Interviewer: The target is 4-diphosphocytidyl-2-C-methyl-D-erythritol kinase: MQQLGRHHRAALSRPRDEVSGGAQGDPIALTIALPARAKLNLDLEVLGRTADGFHELRTTFQAIDLHDLLEIDRADETELTTSGLEISDHDNSVLKAHEALEQQMKRKLPARIHLHKRIPPGSGMGGASSDAAATLRALKTMFALEIDLRPVAEELGSDVPFFLKGGRARAQGRGEQLTQLTDEHVWFAIAWPGIELATGDVYRAWDEVKGEGPNHLRKAAEHVEPRLKEFAQRLGEGWRMTGSGSAFFKRTETPQQARESIGDLDVWTTVARAVAIW

The starting design is a 91-residue minibinder: MSEDEIEFEGRIQVVSVFPDGEKVVLNPGKPGEPAPRNLKELRELLREEGLSEEKVNKIIELFRKALKEKRASIILEYLQEIVRILRDINQ

This is the structural model for those sequences.
Amino acid sequence: MQQLGRHHRAALSRPRDEVSGGAQGDPIALTIALPARAKLNLDLEVLGRTADGFHELRTTFQAIDLHDLLEIDRADETELTTSGLEISDHDNSVLKAHEALEQQMKRKLPARIHLHKRIPPGSGMGGASSDAAATLRALKTMFALEIDLRPVAEELGSDVPFFLKGGRARAQGRGEQLTQLTDEHVWFAIAWPGIELATGDVYRAWDEVKGEGPNHLRKAAEHVEPRLKEFAQRLGEGWRMTGSGSAFFKRTETPQQARESIGDLDVWTTVARAVAIW
Amino acid sequence: MSEDEIEFEGRIQVVSVFPDGEKVVLNPGKPGEPAPRNLKELRELLREEGLSEEKVNKIIELFRKALKEKRASIILEYLQEIVRILRDINQ
């Protein structure tokens, strides 16, 4: 049994809060803890750049069991705390999702939110987009909102709609045009060299260098960060970059094979399983 | 002891059910207070808050379903219904 939620019990010991404005608070509140799972791009093809500045792509998303943990309680005022891997607070996707949902619903949704980061940021595994989707889903439940989350998710980012359902999906457009695929029971070795890449920088490099192979952004990512070429050579055959990088993965049939593929690599590594829709 | 007296697993009961799927675990209770340890204590709390026996039974049954469910989306559906019942008592 994982111990993920137990490190945050102290945050729930606050004195009872009253609802501002004279509104009576709920007699019973729920703490919702929801995993925000990572994804891998099993393939990624960049089809071109449109005149309005977007890149059209075709990719297969696969959700995996590596996850951030999102905990949400009702509160008098919205606040966010984080733990685990450090991320930039300035553009936090949880707060953006919260604000977008408040704007759509035209009401306040005061919540105390804890985000436990385990998905490496800027790694091509979609941690921030997954956090946003989990926030939308948790808030919808916590406040019993009558809303279709897809338009809000699309506003937040092209990958966010995928994380509303997870599983395995074919994506087109900028990543938001989804077709759900049959789940597959597979494992992945994952390696991340500790280098964060900005997605925009990688797409700009693609404009110059283009790409080929299973991930059309691979050459562009190597252009932005030359160390990735040597890292990829170290990993060898069967490894693919996910998204705009810089994480790489190798598909295996068993977790043992995934661990064997990782071996003694001295970078961030994990073994992950494909996850069905949630 | 009855099924309702079996203690919940932990107070913030988020369990990453790996490889068994996801479990969205709740810490049901009043904000800022210790959570009930089992469904019997939860039932008593709901009664103390003035809920009718009919609403208490509905909420407890929804919690039972949620505690047995593996799919996060389905757990969230049960929890949303619980929130709706609780919202109706606040008017």
């Amino acid at each position: 049994m994982q111990q993920l939620g137990r490190h945050h019990r102290a945050a729930l010991s606050r004195p009872r809060d009253e609802v501002s404005g004279g509104a009576q608070g709920d007699p019973i509140a729920l703490t919702i803890a929801l995993p925000a799972r990572a994804k891998l791009n099993l393939d990624l093809e960049v089809l071109g750049r449109t005149a309005d500045g977007f890149h059209e792509l075709r990719t297969t998303f696969q959700a995996i069991d590596l996850h951030d943990l999102l905990e949400i309680d009702r509160a008098d005022e919205t606040e966010l705390t984080t733990s685990g891997l450090e991320i930039s607070d300035h553009d936090n996707s949880v707060l953006k999702a919260h604000e977008a949902l408040e704007q759509q619903m035209k009401r306040k949704l005061p919540a105390r939110i804890h985000l436990h980061k385990r998905i490496p940021p800027g790694s091509g595994m979609g941690g921030a987009s997954s956090d946003a989707a989990a926030t939308l889903r948790a808030l919808k439940t916590m406040f019993a909102l009558e809303i279709d989350l897809r338009p809000v998710a699309e506003e937040l980012g092209s990958d966010v709609p995928f994380f509303l359902k997870g599983g395995r999906a074919r994506a087109q457009g900028r990543g938001e045009q989804l077709t759900q695929l049959t789940d597959e029971h597979v494992w992945f070795a994952i390696a991340w060299p500790g280098i964060e890449l900005a997605t925009g920088d990688v797409y700009r490099a693609w404009d110059e260098v283009k790409g080929e192979g299973p991930n059309h952004l691979r050459k562009a990512a190597e252009h932005v960060e030359p160390r990735l070429k040597e890292f990829a050579q170290r990993l060898g055959e069967g490894w693919r970059m996910t998204g705009s990088g810089s994480a790489f993965f190798k598909r295996t049939e068993t977790p043992q094979q995934a661990r064997e593929s990782i071996g003694d690599l001295d970078v961030w590594t994990t073994v992950a399983r494909a996850v069905a829709i949630w | 002891m009855s099924e309702d007296e079996i203690e919940f697993e932990g107070r913030i009961q988020v369990v990453s059910v790996f490889p068994d799927g996801e479990k969205v675990v709740l810490n049901p209770g009043k904000p800022g207070e210790p959570a009930p340890r089992n469904l019997k204590e939860l039932r008593e709390l709901l009664r103390e808050e003035g809920l009718s026996e009919e609403k208490v039974n509905k909420i407890i049954e929804l919690f039972r379903k949620a505690l047995k469910e593996k799919r996060a989306s389905i757990i969230l559906e049960y929890l949303q219904e619980i929130v709706r019942i609780l919202r109706d008592i606040n008017q």

Where do they meet?

Designer: The binder's second strand lies along the target strand running from Ile28 to Pro35. Its third helix rests against the target's Arg137, Thr141 and Ala144, and reaches the terminal Trp278. All structures and outcomes here are computed, with no experiment behind them. Each trial is compared with the reference, the best design so far.

Interviewer: What does I12P/N27H do?

Designer: It ranks higher and becomes the reference, though the contacts don't explain why. Binder position 12 has no stable partner before or after, and His27 grazes the target's Ala29 and Thr31 just as asparagine does. The binder shifts, and its Ile89 leaves target Pro27.

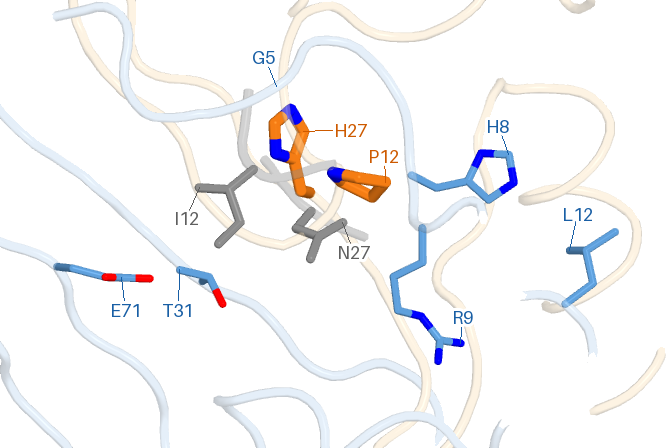
I12P/N27H, with old side chains in gray, new ones in orange, and target residues including His8, Arg9, Thr31 and Glu71 in blue. Here and below, any dashes link polar atoms that lie close in one sampled model; the discussion ignores those that don't recur across predictions.

Interviewer: And P12I/E49D?

Designer: The modelled interaction gets weaker. The restored Ile12 brushes target Thr31, while the shorter acid at binder position 49 stays marginal, near target Pro27 and now Ile28. Losing proline's loop rigidity may matter, but neither substitution is isolated.

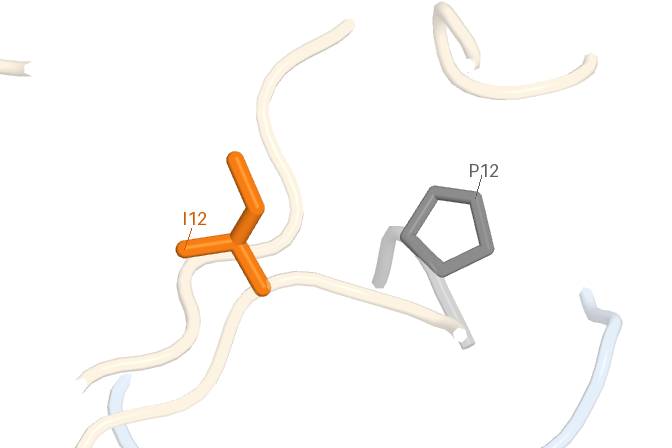
P12I, with the old binder laid onto the new pose and no target residue close enough to draw.

Interviewer: How about Q13E/S73M?

Designer: It ranks far lower, with no reliable placement of the binder. In the reference, its Gln13 has no lasting contact, but Ser73 hydrogen-bonds to the backbone of target Trp278. Methionine's side chain cannot supply that bond, making it the likelier cause.

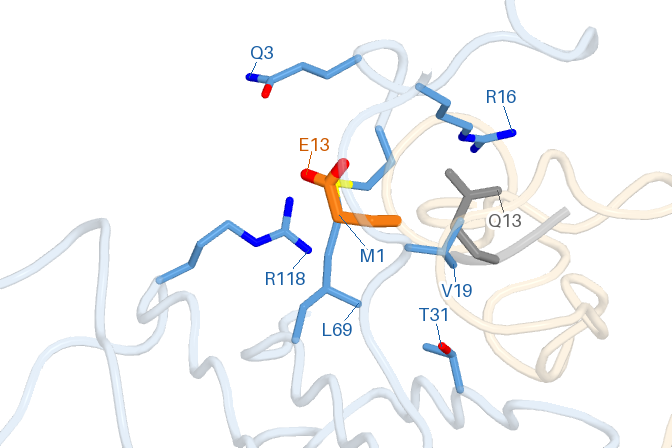
Q13E laid onto the earlier pose, with target residues including Arg16, Thr31, Leu69 and Arg118.

Interviewer: What happens with V14F/R71N/S73N?

Designer: The ranking is about level, so the reference stays. Binder Asn73 keeps the Trp278 backbone bond and adds hydrogen bonds to the target's Arg137 and Leu164 backbone. However, Asn71 gives up most of arginine's hold on target Ile277 and Trp278, and Phe14 loses a faint contact with target Glu71. Gains and losses may cancel.

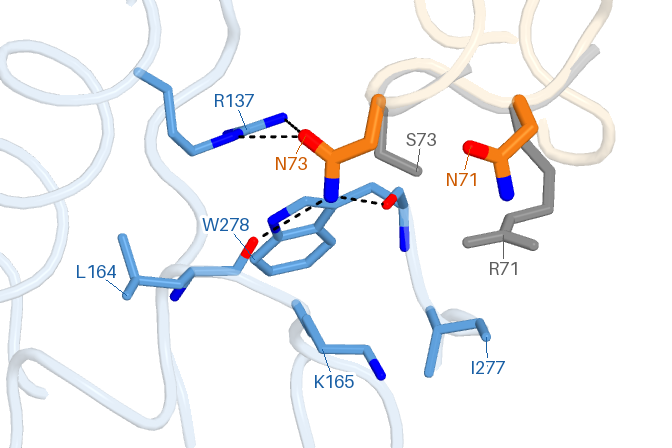
R71N/S73N with target Arg137, Leu164, Lys165, Ile277 and Trp278.

Interviewer: And V24Y/E49D/L76W?

Designer: That is predicted to destabilize the complex severely, leaving no dependable pose. In the reference, binder Val24 and Leu76 both lean on target Leu34, with Leu76 also meeting Arg137 and Thr141, while binder Glu49 is peripheral. The aromatic rings probably overfill a space suited to smaller side chains.

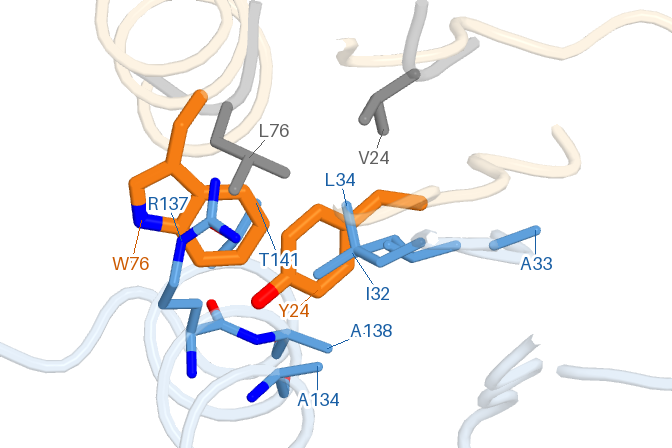
V24Y/L76W laid onto the earlier pose, with target residues including Ile32, Leu34, Arg137 and Thr141.

Interviewer: What about G29R/P31K?

Designer: The modelled interface improves, and both carry forward. Binder Arg29 keeps glycine's backbone pairing with target Ala29. Lys31 trades proline's contact with Ala29 for glancing ones with target Val19 and Gln24. Those contacts offer little explanation, although arginine generally suits a strand better than flexible glycine.

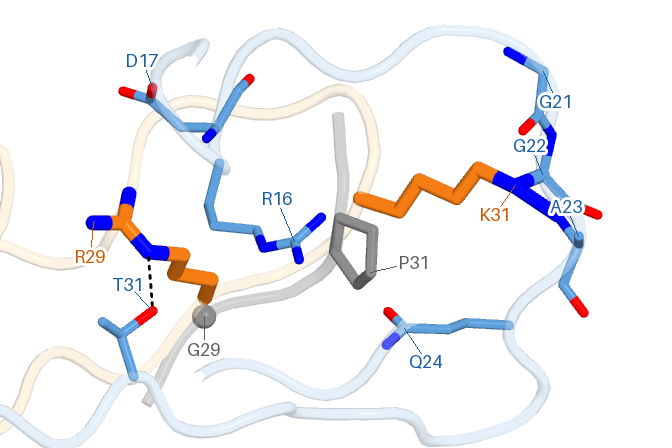
G29R/P31K with target residues including Arg16, Asp17, Gln24 and Thr31.

Interviewer: How does S16F/L26G/P34T fare?

Designer: It ranks about the same in a different pose, and isn't kept. Binder Phe16 gains a hydrophobic contact with target Leu30, Gly26 loses leucine's light touch on target Thr31, and position 34 stays uninvolved. The new ring may offset the missing leucine.

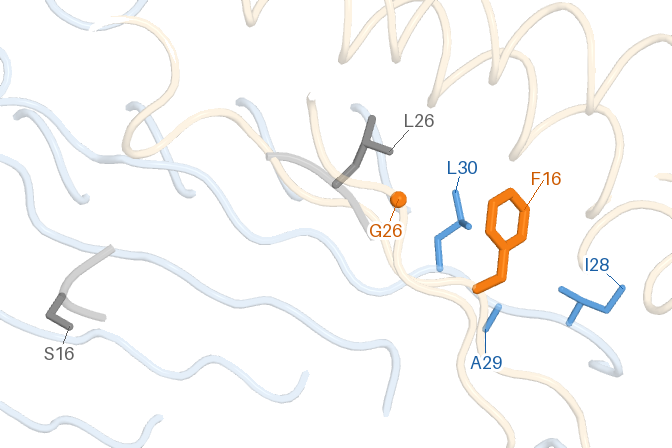
S16F/L26G, with the old binder laid onto the new pose beside target Ile28, Ala29 and Leu30.

Interviewer: And R29K/L51Y/N90E?

Designer: Predicted binding is essentially unchanged, and the reference stands. Binder Lys29 preserves the bond to target Ala29, as expected of a backbone interaction. Tyr51 only skims target Pro27 and Ile28, whereas leucine sits against Pro27. Binder position 90 finds no steady partner either way.

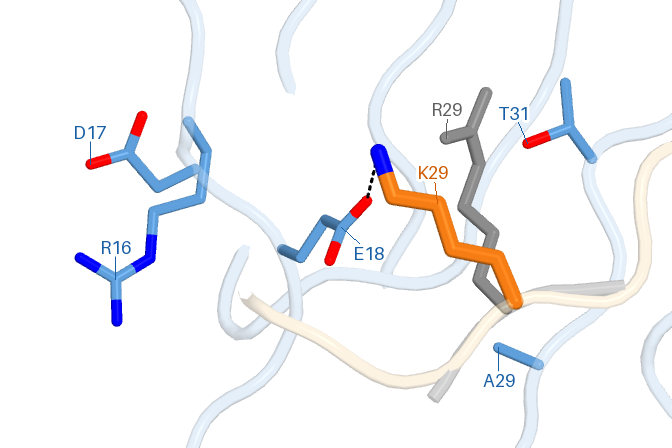
R29K with target Arg16, Asp17, Glu18, Ala29 and Thr31.

Interviewer: What comes of K23R/A35I/L76Y?

Designer: The modelled interface deteriorates sharply, and no convincing complex emerges. Binder Lys23 makes only faint contacts in the reference and Ala35 no steady ones, so suspicion falls on replacing Leu76, seated against target Leu34, Arg137 and Thr141. Both aromatics tried there accompany a collapse, suggesting crowding, though neither is tested alone.

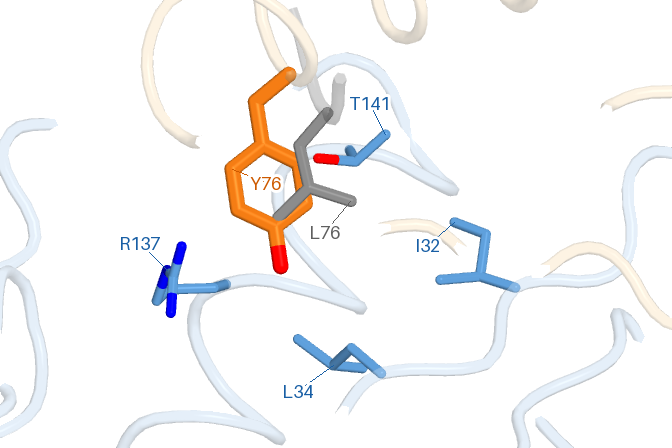
L76Y with target Ile32, Leu34, Arg137 and Thr141.

Interviewer: And R11Y/S73N/R87F?

Designer: This is predicted to boost binding, and becomes the reference. Where binder Arg87 grazes target Phe143 and Ala144, Phe87 settles among Asp26, Pro27, Leu30 and Arg74, which offer a ring nonpolar surface and a positive charge. Binder Ser73 by now bonds to target Arg137 and Trp278. Asn73 keeps both bonds, reaches the Leu164 backbone and nestles against Trp278.

Binder Tyr11, like the arginine it replaces, has no stable contact, so the other two substitutions probably matter more. Elsewhere, binder Leu26 gains target Ile32, while Leu76 loses target Leu34.

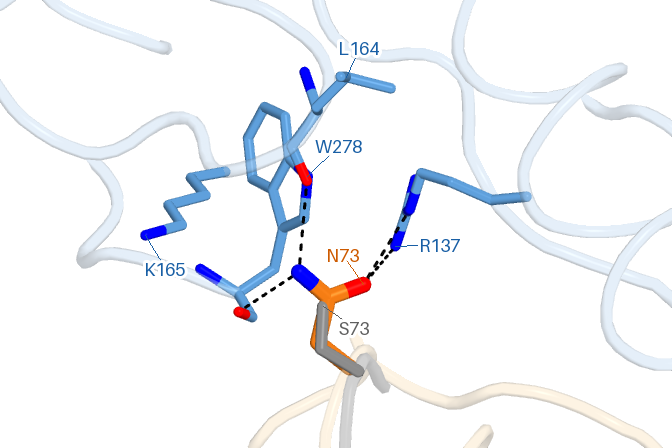
S73N with target Arg137, Leu164, Lys165 and Trp278.

Interviewer: What does K23Q/N73D do?

Designer: It ranks lower. Binder Asp73 forms a salt bridge with target Arg137 but loses the backbone bonds to Leu164 and Trp278, while binder position 23 stays marginal. Aspartate cannot donate hydrogen bonds to carbonyls, so this site seems to value a donor over a matching charge.

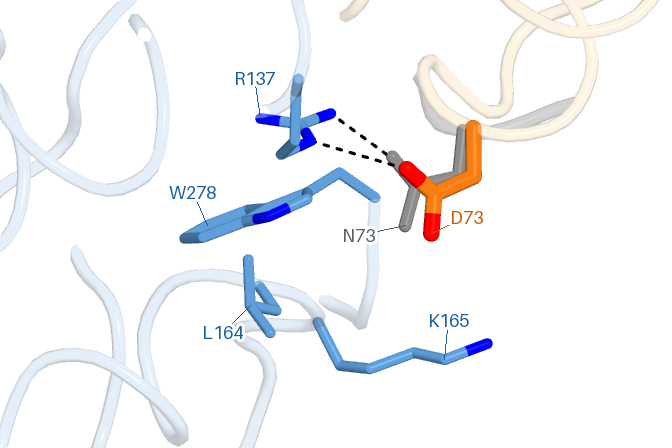
N73D with target Arg137, Leu164, Lys165 and Trp278.

Interviewer: How about E22S/H27I/P28I?

Designer: The modelled interaction gets stronger, and all three are kept. Binder Ser22 exchanges glutamate's salt bridge to target Arg273 for a hydrogen bond to Arg37 and a close fit against Pro35 and His67. Binder Ile27, a good strand former, retains the backbone pairing with target Thr31 and adds packing, whereas Ile28 meets target Leu30 more loosely than proline. As the pose shifts, binder Asp20 gains a salt bridge with target Arg37. The credit can't be divided.

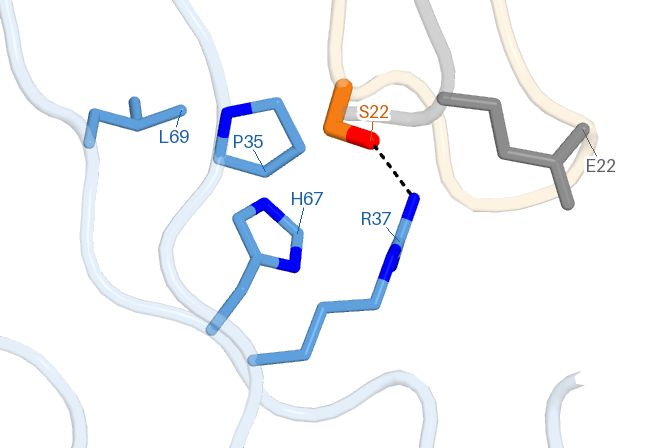
E22S, with the old binder laid onto the new pose beside target Pro35, Arg37, His67 and Leu69.

Interviewer: And D20K/E48M?

Designer: The pair is predicted to diminish binding. Binder Lys20 loses the salt bridge to target Arg37 without pairing with nearby Asp65, and binder Ser22 also lets go of Arg37 and Pro35. Position 48 has no steady contact in either form, which points to the charge reversal.

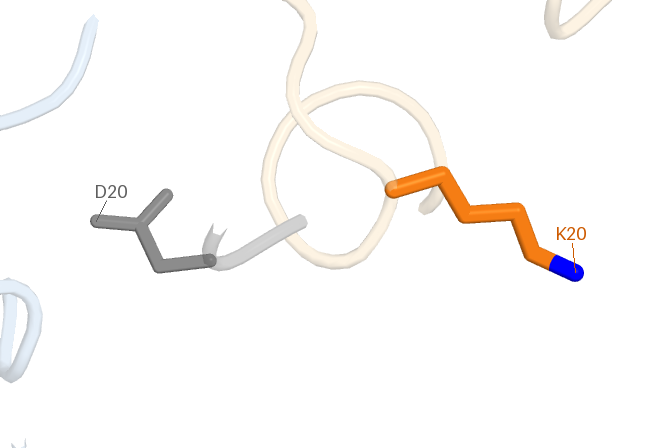
D20K, with the old binder laid onto the new pose and no target residue close enough to draw.

Interviewer: What about E48D/R84P?

Designer: The modelled interface deteriorates. Binder Pro84 touches target Ala144 but forfeits arginine's salt bridge with Glu146, and proline may also distort the helix. Neighboring binder Val83 moves from target Leu30 to Met142 and Ala144, while position 48 again stays uninvolved.

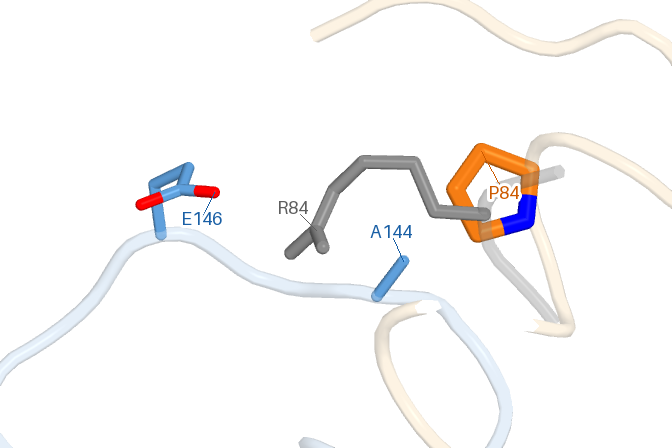
R84P with target Ala144 and Glu146.

Interviewer: Which design ranks highest overall?

Designer: The one carrying R11Y/I12P/E22S/N27I/P28I/G29R/P31K/S73N/R87F. It ranks far higher than the start, with a confidently predicted interface: MSEDEIEFEGYPQVVSVFPDGSKVVLIIRKKGEPAPRNLKELRELLREEGLSEEKVNKIIELFRKALKEKRANIILEYLQEIVRILFDINQ

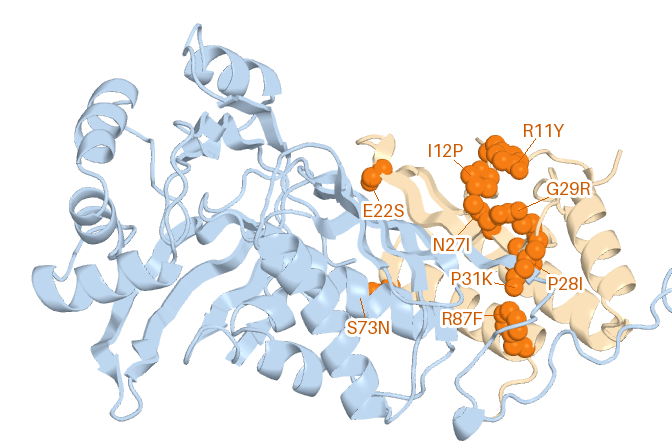
The whole final complex, with the target pale blue, the binder pale orange and side chains that differ from the start as orange spheres.

Interviewer: What does this target want from a binder?

Designer: The predictions favor a strand whose positions 25, 27 and 29 pair with the backbone of target Ala33, Thr31 and Ala29, preceded by an acid at 20 and a small polar residue at 22 for target Arg37.

Along the binder's helix, they favor a hydrogen-bond donor such as asparagine at 73, leucine at 76, arginine at 84 for target Glu146, and an aromatic ring at 87. They argue against aromatics at 76, methionine or aspartate at 73, lysine at 20 and proline at 84, although each preference is inferred from substitutions made in combination.